Engineer: The target is a molybdopterin dehydrogenase from Pseudomonadota, possibly just one domain of it: MIGEVFEFHRPASLKEAAGLLRQFAGEATVIGGGTMLVPAMSANQVRWKHVVGLSRLHLDTVVLTDTHVRIGAMTSYAQLLASPVVAEHLPLLRMMAEQVTGGPSIWNQGTLGGSAAFANPASDAPACLCALEAAFLLHSADGTRSVAAGDYFLGAFHTARRPDELLTHIEIPLARAPEVWRYQKYKPCASSWPIVAVACAVRLGEPARVRLAVGAATPRPVVVSRAFPGAGLHGDAWLDAIVAETMAGAGEGWSDELADASYRRAVLPAAIRRNLRAAIEEVDA

The starting minibinder has 63 residues: GIVTWEFPNNEEHKMESVIMKVLRRFMKSGVDKARFSIEETDDILTLTVEIEDDHIGAIEDIH

Predicted starting complex, target first:
């Protein structure tokens, strides 16, 4: 008796990889870390007749440019944690990577690109990448397009990636002014996925502003950006406005086996306030 | 060549976990192309992988 059958490919170049995805569009998937195939196999649907591995494409680099950090999709969480470029320029990303569920075993197997491509609402990376204003480079036989984080995450396990496209890099712009960052999450137990994740960046330049991204509580990250009136000039009304805008953007929320949407929504206002107050206290100090 | 592994079909050896373990190994190996066949009974999960003979030793120790 023949069960599930698929072919594994490990192309030597982006051109070859793009060719495979074009040829087998709708029947092919990409493996960039350890986690991307599990939901498809769990549904007992092998709609992926082809699996394309990226290990020969040299996509595990962290490159600093004049305007951004370019991170290869195959860059592991361990590589992010060890990177001096990330430590110096992307402390929010480092904070997130330190807290990734599963600890050192996930650090060595999981990749930033894999997390972004899979787009589990409860994943740590999506909200963090939205708060950082990341862009996603999607390569096909027709070339490469760049998709902003706000346009990339479309819903639970659903991104702007087309079936013939490969996520190759994530680009994160360098801060143009000093910033304070916080990443916090709420979990029912230490080993579980978060039920709420909150990432923020408080930019101190002129104009000063806050960018807040919420994950796990919604099918895709909710992002709020507001002017920050400055240290000592903000108040409860400003925080209330951010919470209200975030709750409106969250809509009915998101449910999974871990927690229903109503519980996630009930936790969310306090999580947002705690995150922002912690960041603002650091600004005030 | 062909390599076959058998695993008890239980909570520790779900099909998805076994397949991902093998694919992670292939990502680190010199194997460029392989054909996977998976069969399941109540008690046994059987994974059969067809690859070029030069690479069989690189993957036989997966458990």
């Amino acid at each position: 008796m023949i069960g599930e059958v698929f072919e594994f490919h490990r192309p030597a170049s982006l051109k070859e990889a793009a060719g495979l995805l074009r040829q087998f569009a709708g029947e092919a998937t990409v493996i960039g870390g350890g986690t991307m195939l599990v939901p498809a196999m769990s549904a007992n649907q092998v709609r992926w007749k082809h699996v394309v591995g990226l290990s020969r494409l040299h996509l595990d680099t962290v490159v600093l440019t004049d305007t951004h950090v370019r991170i290869g999709a195959m860059t592991s969480y361990a590589q992010l944690l060890a990177s001096p470029v990330v430590a110096e320029h992307l402390p929010l990303l480092r904070m997130m990577a330190e807290q990734v569920t599963g600890g050192p075993s996930i650090w060595n197997q999981g990749t930033l690109g894999g997390s972004a491509a899979f787009a589990n609402p409860a994943s740590d990376a999506p909200a963090c990448l939205c708060a950082l204003e990341a862009a996603f480079l999607l390569h096909s036989a027709d070339g490469t397009r760049s998709v902003a984080a706000g346009d990339y995450f479309l819903g639970a396990f659903h991104t702007a990636r087309r079936p013939d496209e490969l996520l190759t890099h994530i680009e994160i712009p360098l801060a143009r002014a000093p910033e304070v960052w916080r990443y916090q999450k709420y979990k029912p137990c230490a080993s579980s996925w978060p039920i709420v994740a909150v990432a923020c960046a408080v930019r101190l330049g002129e104009p000063a502003r806050v960018r807040l991204a919420v994950g796990a509580a919604t099918p895709r990250p909710v992002v709020v950006s507001r002017a920050f009136p400055g240290a000592g000039l903000h108040g409860d009304a400003w925080l209330d406005a951010i919470v209200a805008e975030t709750m409106a953007g969250a809509g009915e929320g998101w449910s999974d086996e871990l927690a229903d949407a109503s519980y996630r929504r009930a936790v969310l206002p306090a999580a947002i306030r705690r995150n922002l107050r912690a960041a603002i206290e650091e600004v005030d100090a | 060549g062909i390599v076959t592994w058998e695993f008890p079909n239980n909570e520790e050896h779900k099909m998805e976990s076994v397949i991902m373990k093998v694919l992670r190994r292939f990502m680190k190996s010199g194997v460029d192309k392989a054909r996977f066949s998976i069969e399941e009974t109540d008690d046994i999960l059987t994974l059969t992988v067809e690859i070029e003979d030069d690479h069989i030793g690189a993957i036989e120790d997966i458990h």

Where do they meet?

Analyst: The binder's second strand pairs with the target's N-terminal stretch, around F6 and F8. Its first helix lies across target F6, F8 and I31, and the intervening loop reaches target R10 and R56. These structures and all the outcomes are computed, with nothing measured at the bench.

Engineer: The first round tries G30→R and R35→Y. Loop residue G30 grazes target R10, while strand residue R35 rests on target V5 and forms a salt bridge with E7. What happens?

Analyst: The pair performs about the same in silico, so the working design stays. Y35 lies against target E7, and binder K33 takes over the salt bridge, perhaps compensating.

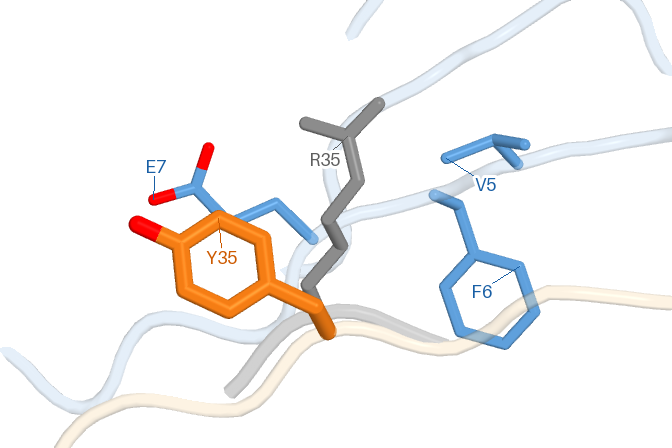
R35→Y beside target V5, F6 and E7, with the old side chain gray, the new one orange and target residues blue. Only one of the repeated predictions is pictured each time, with dashes for its possible hydrogen bonds; only those that persist from model to model count as bonds in the text.

Engineer: What about M20→L with A34→R? Helical M20 contacts target I31, G34 and L37, and A34 pairs its backbone with target F8.

Analyst: That underperforms, with no reliable docked structure. Leucine may lack methionine's reach, or arginine may crowd the strand.

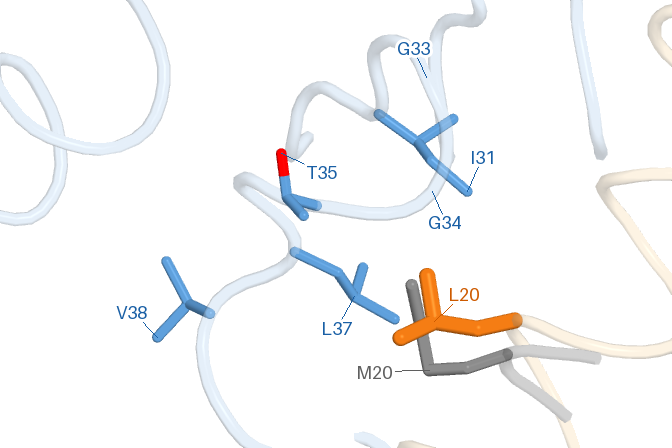
M20→L near target I31, G34 and L37.

Engineer: Next come M15→F, at a helix position without steady target contact, and A34→I, opposite target F8.

Analyst: The variant underperforms badly and has no dependable placement. Either larger side chain could disturb packing, but their effects can't be separated.

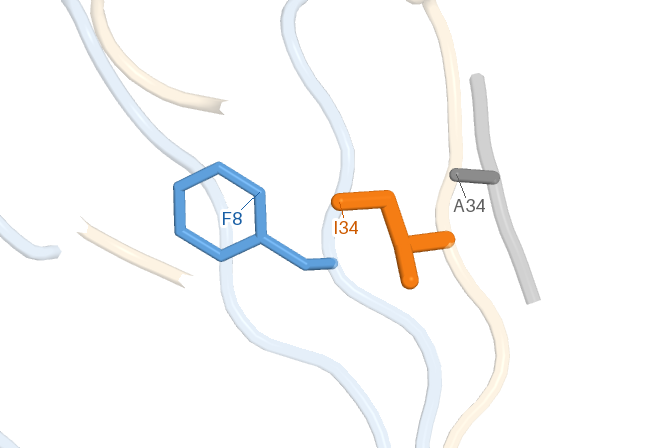
A34→I beside target F8.

Engineer: And F26→Y with F36→I? Both phenylalanines touch target F8, and F36 also pairs with and leans on target F6.

Analyst: Together they underperform, leaving the pose uncertain. Adding a hydroxyl or removing a ring may upset this aromatic cluster.

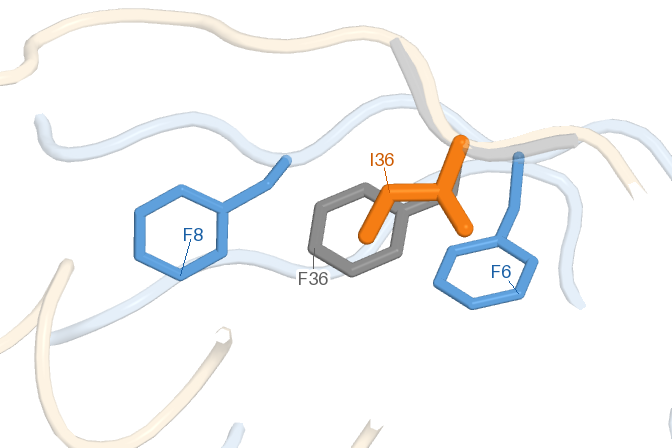
F36→I beside target F6 and F8.

Engineer: Take M27→Q alone. This helix methionine contacts target F8, I31 and G53 through S55, and its backbone hydrogen-bonds to S55.

Analyst: It comes out level and isn't kept. Q27 retains only target I31 and the S55 bond, suggesting the wider packing is dispensable.

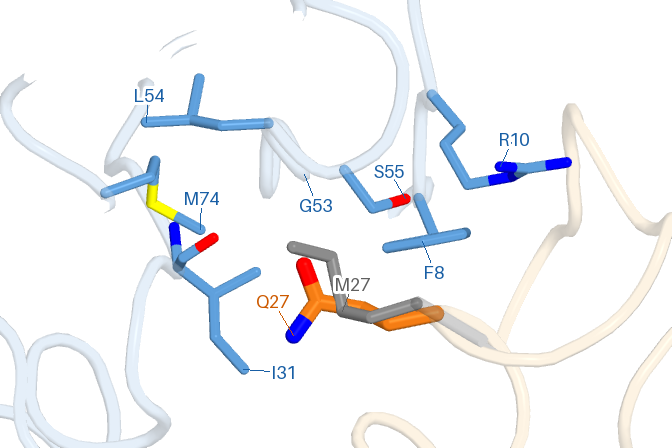
M27→Q among target F8, I31, G53, L54 and S55.

Engineer: One helical turn back, L23 sits on target F8 and I31. How does L23→K fare?

Analyst: It underperforms by a wide margin, and no convincing complex emerges. Burying a charge against those nonpolar side chains is probably costly.

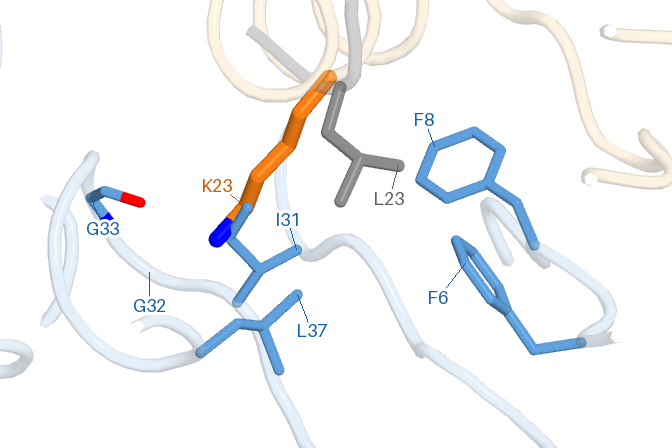
L23→K, overlaid on the working design's pose, near target F6, F8 and I31.

Engineer: Now A34→Q and R35→H, the strand positions facing target F8 and V5/E7, respectively.

Analyst: There's no real change, and neither is retained. Q34 preserves the backbone pairing, so this position can accept something larger than alanine. H35 hydrogen-bonds to target E7, apparently an adequate substitute for the salt bridge.

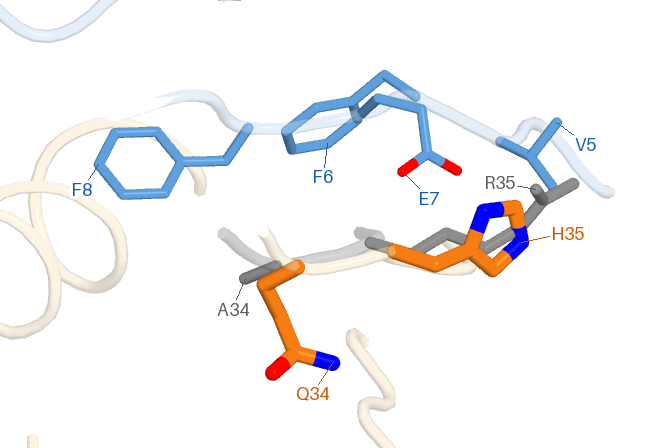
A34→Q and R35→H along target V5, F6, E7 and F8.

Engineer: In the loop, V31 bonds to target R10 through its backbone. What does V31→W do?

Analyst: Tryptophan underperforms, with no trustworthy pose. The contacts don't explain why, though its bulk might distort the binder's loop.

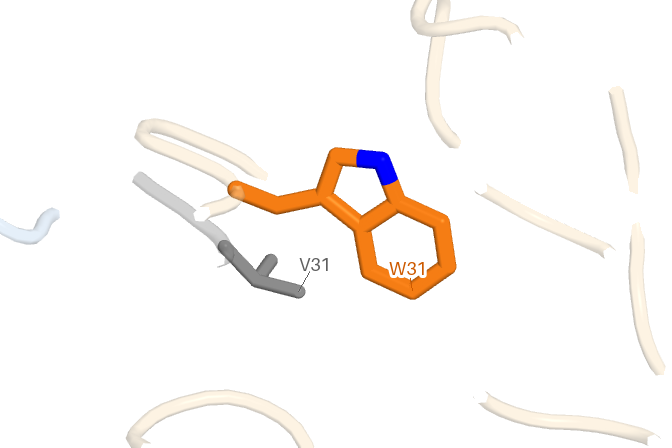
V31→W, with no target residue near enough to draw.

Engineer: What about E16→Q, where the helix glutamate rests against target S42?

Analyst: That strongly outperforms in silico and becomes the working design. Q16 hydrogen-bonds to the backbone of target M41. Unlike glutamate, the amide can donate to a carbonyl, and it is cheaper to shield from water. Either could explain the predicted gain.

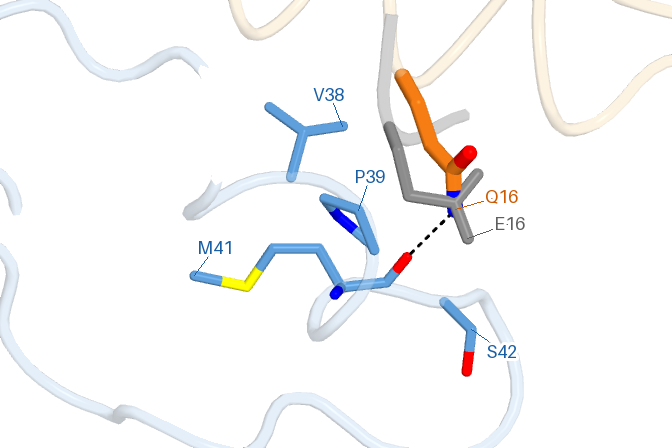
E16→Q near target V38, M41 and S42.

Engineer: On that background, try E40→R. The strand glutamate only brushes target A43 and N44.

Analyst: Performance holds steady, so E40 stays. R40 settles against target A43, but the position seems too peripheral for charge to matter.

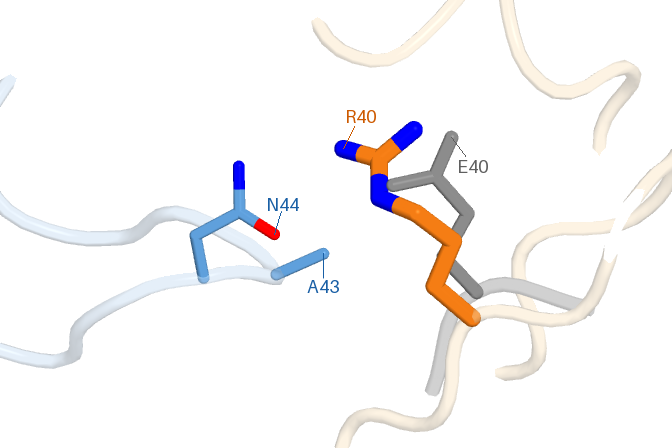
E40→R beside target A43 and N44.

Engineer: Then E12→A and L23→I in the helix? E12 touches target S42 and bonds to the A43 backbone, and L23 covers target F8 and I31.

Analyst: They tie with the working design and aren't adopted. A12 touches target A43, while I23 keeps both partners and adds F6. Given the lysine result, nonpolar character at 23 seems more important than exact shape.

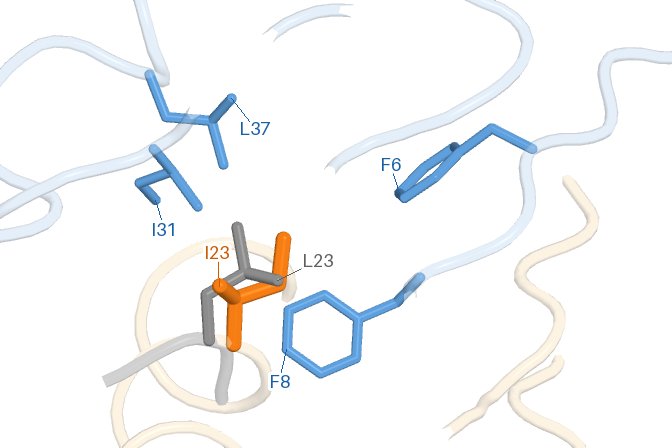
L23→I against target F6, F8 and I31.

Engineer: Consider A34→G with F36→W. In the working design they pair with and pack against target F8 and F6, respectively.

Analyst: This underperforms severely, without a credible docking. Glycine may loosen the strand, or tryptophan may overfill the space.

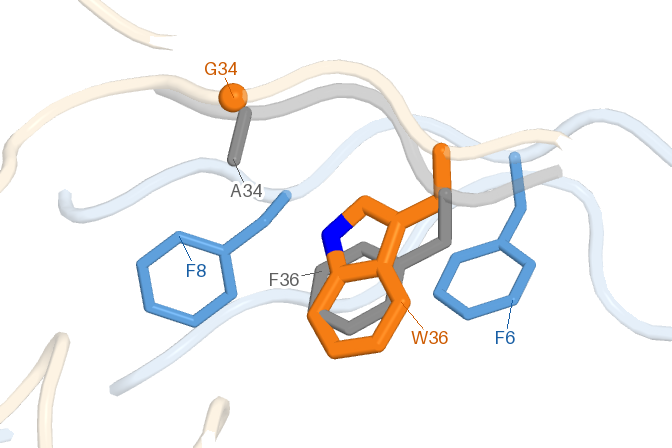
F36→W and A34→G opposite target F6 and F8.

Engineer: And A34→M with I38→F? A34 faces target F8, while I38 pairs its backbone with target G3 and E4 and touches A43.

Analyst: The combination underperforms heavily, and its placement is unresolved. Crowding is plausible, though either mutation could be responsible.

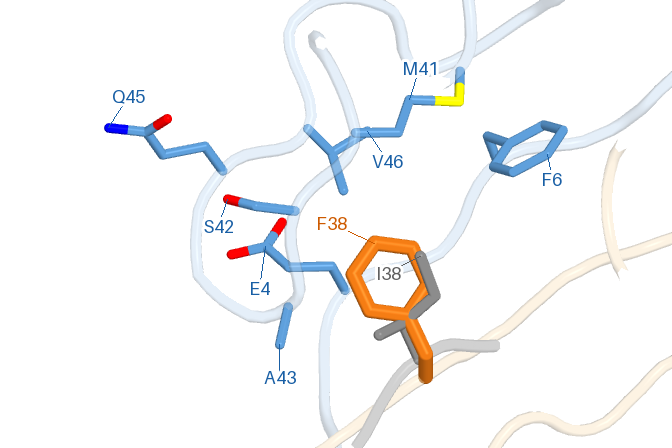
I38→F near target E4, F6 and A43.

Engineer: How about F26→L, in the helix against target F8, with I38→P, at that same strand position?

Analyst: The pair outperforms, and both join Q16 in the working design. L26 still contacts target F8. P38 gives up the backbone bonds, since proline has no NH, and nestles against target I2, G3 and E4. Its ring may suit the target's N-terminal loop, but neither mutation can take sole credit.

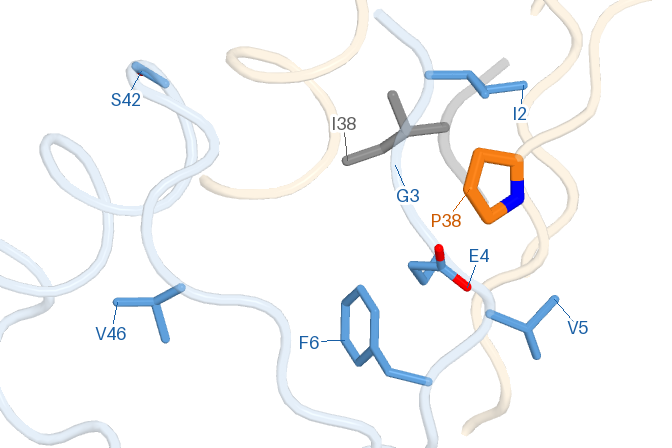
I38→P beside target I2, G3 and E4.

Engineer: Next are D32→S and F36→M. Loop residue D32 pairs with target R10 and forms a salt bridge with R56. F36 now contacts both target F6 and F8.

Analyst: These underperform and are dropped. The backbone bonds survive, but S32 loses target R56 and M36 loses F8. Either missing side-chain contact could account for the decline.

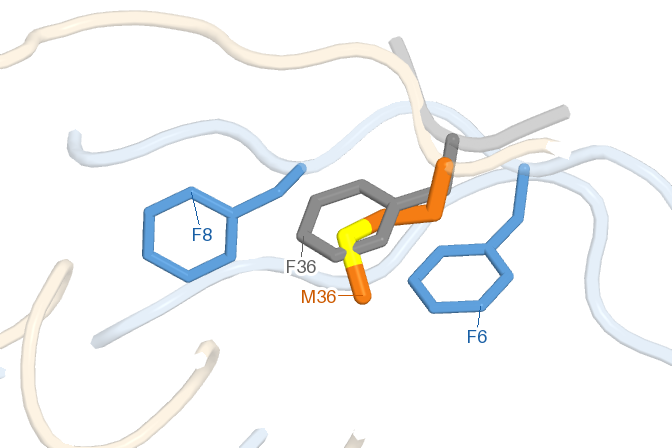
F36→M beside target F6 and F8.

Engineer: What of E12→L and P38→H? E12 now bonds to the backbone of target M1 and I2, and P38 lies on target I2 through E4.

Analyst: It's a draw, so the working design stands. L12 has no steady contact, while H38 restores backbone pairing with target E4. The changes may offset each other, or neither may matter much.

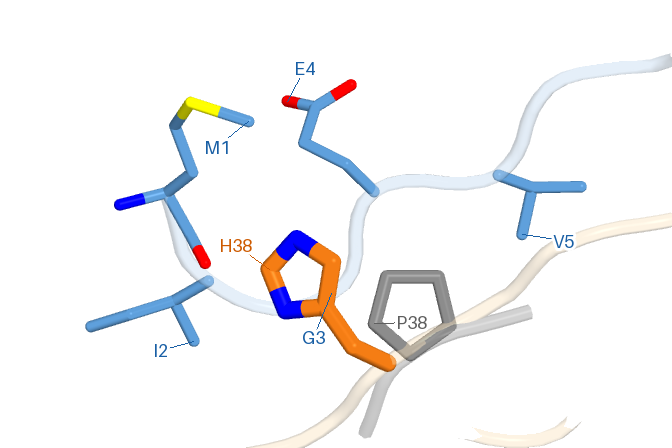
P38→H along target I2, G3 and E4.

Engineer: Does M27→Q behave differently here, where methionine contacts target F8, I31, G32 and G53 through S55?

Analyst: Again it matches the working design and isn't kept. Q27 hydrogen-bonds to the backbone of target I31, G32, L54 and S55, possibly just repaying the cost of burying an amide.

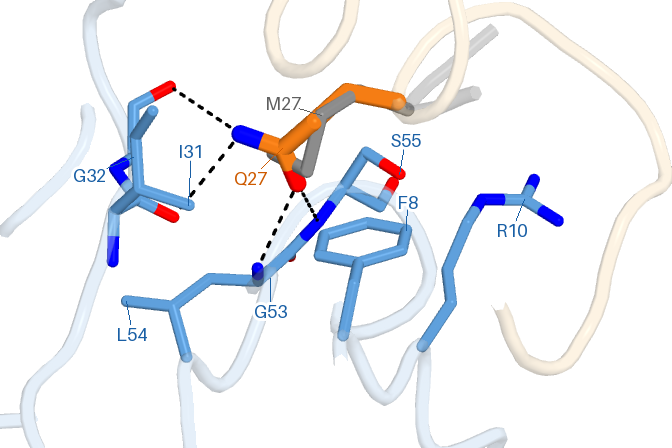
M27→Q among target F8, I31, G32, L54 and S55.

Engineer: Which design is best overall?

Analyst: The one carrying E16→Q, F26→L and I38→P, which far outperforms the start in silico and has a confidently predicted interface: GIVTWEFPNNEEHKMQSVIMKVLRRLMKSGVDKARFSPEETDDILTLTVEIEDDHIGAIEDIH

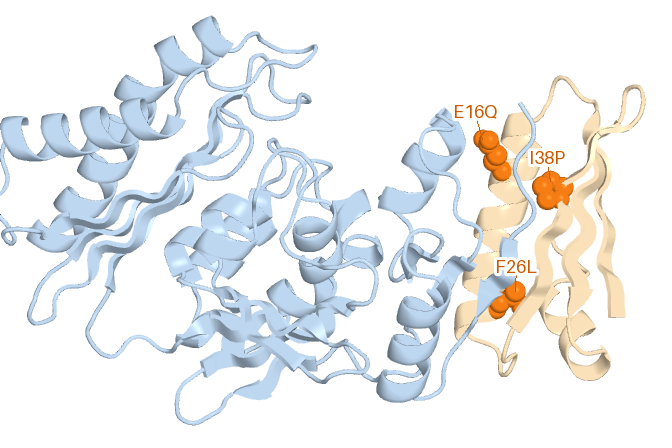
The final complex, with the target pale blue, the binder pale orange and side chains that differ from the start as orange spheres.

Engineer: So what does this target want?

Analyst: The predictions favor a strand whose positions 34 and 36 pair with target F8 and F6, beside a nonpolar helix face covering F6, F8 and I31. That face uses binder I19, leucine or isoleucine at 23, and L26, with methionine or glutamine at 27. Binder D32 meets target R10 and R56.

Glutamine at 16 gives the clearest single gain, although its bond to target M41 isn't evident in the final model. Proline at 38 is favored together with L26. Binder positions 12, 35 and 40 appear forgiving.

The models argue against lysine at 23 and tryptophan at 31. They also lean toward keeping F36, and alanine or glutamine at 34: every alternative underperforms, though always alongside a second mutation.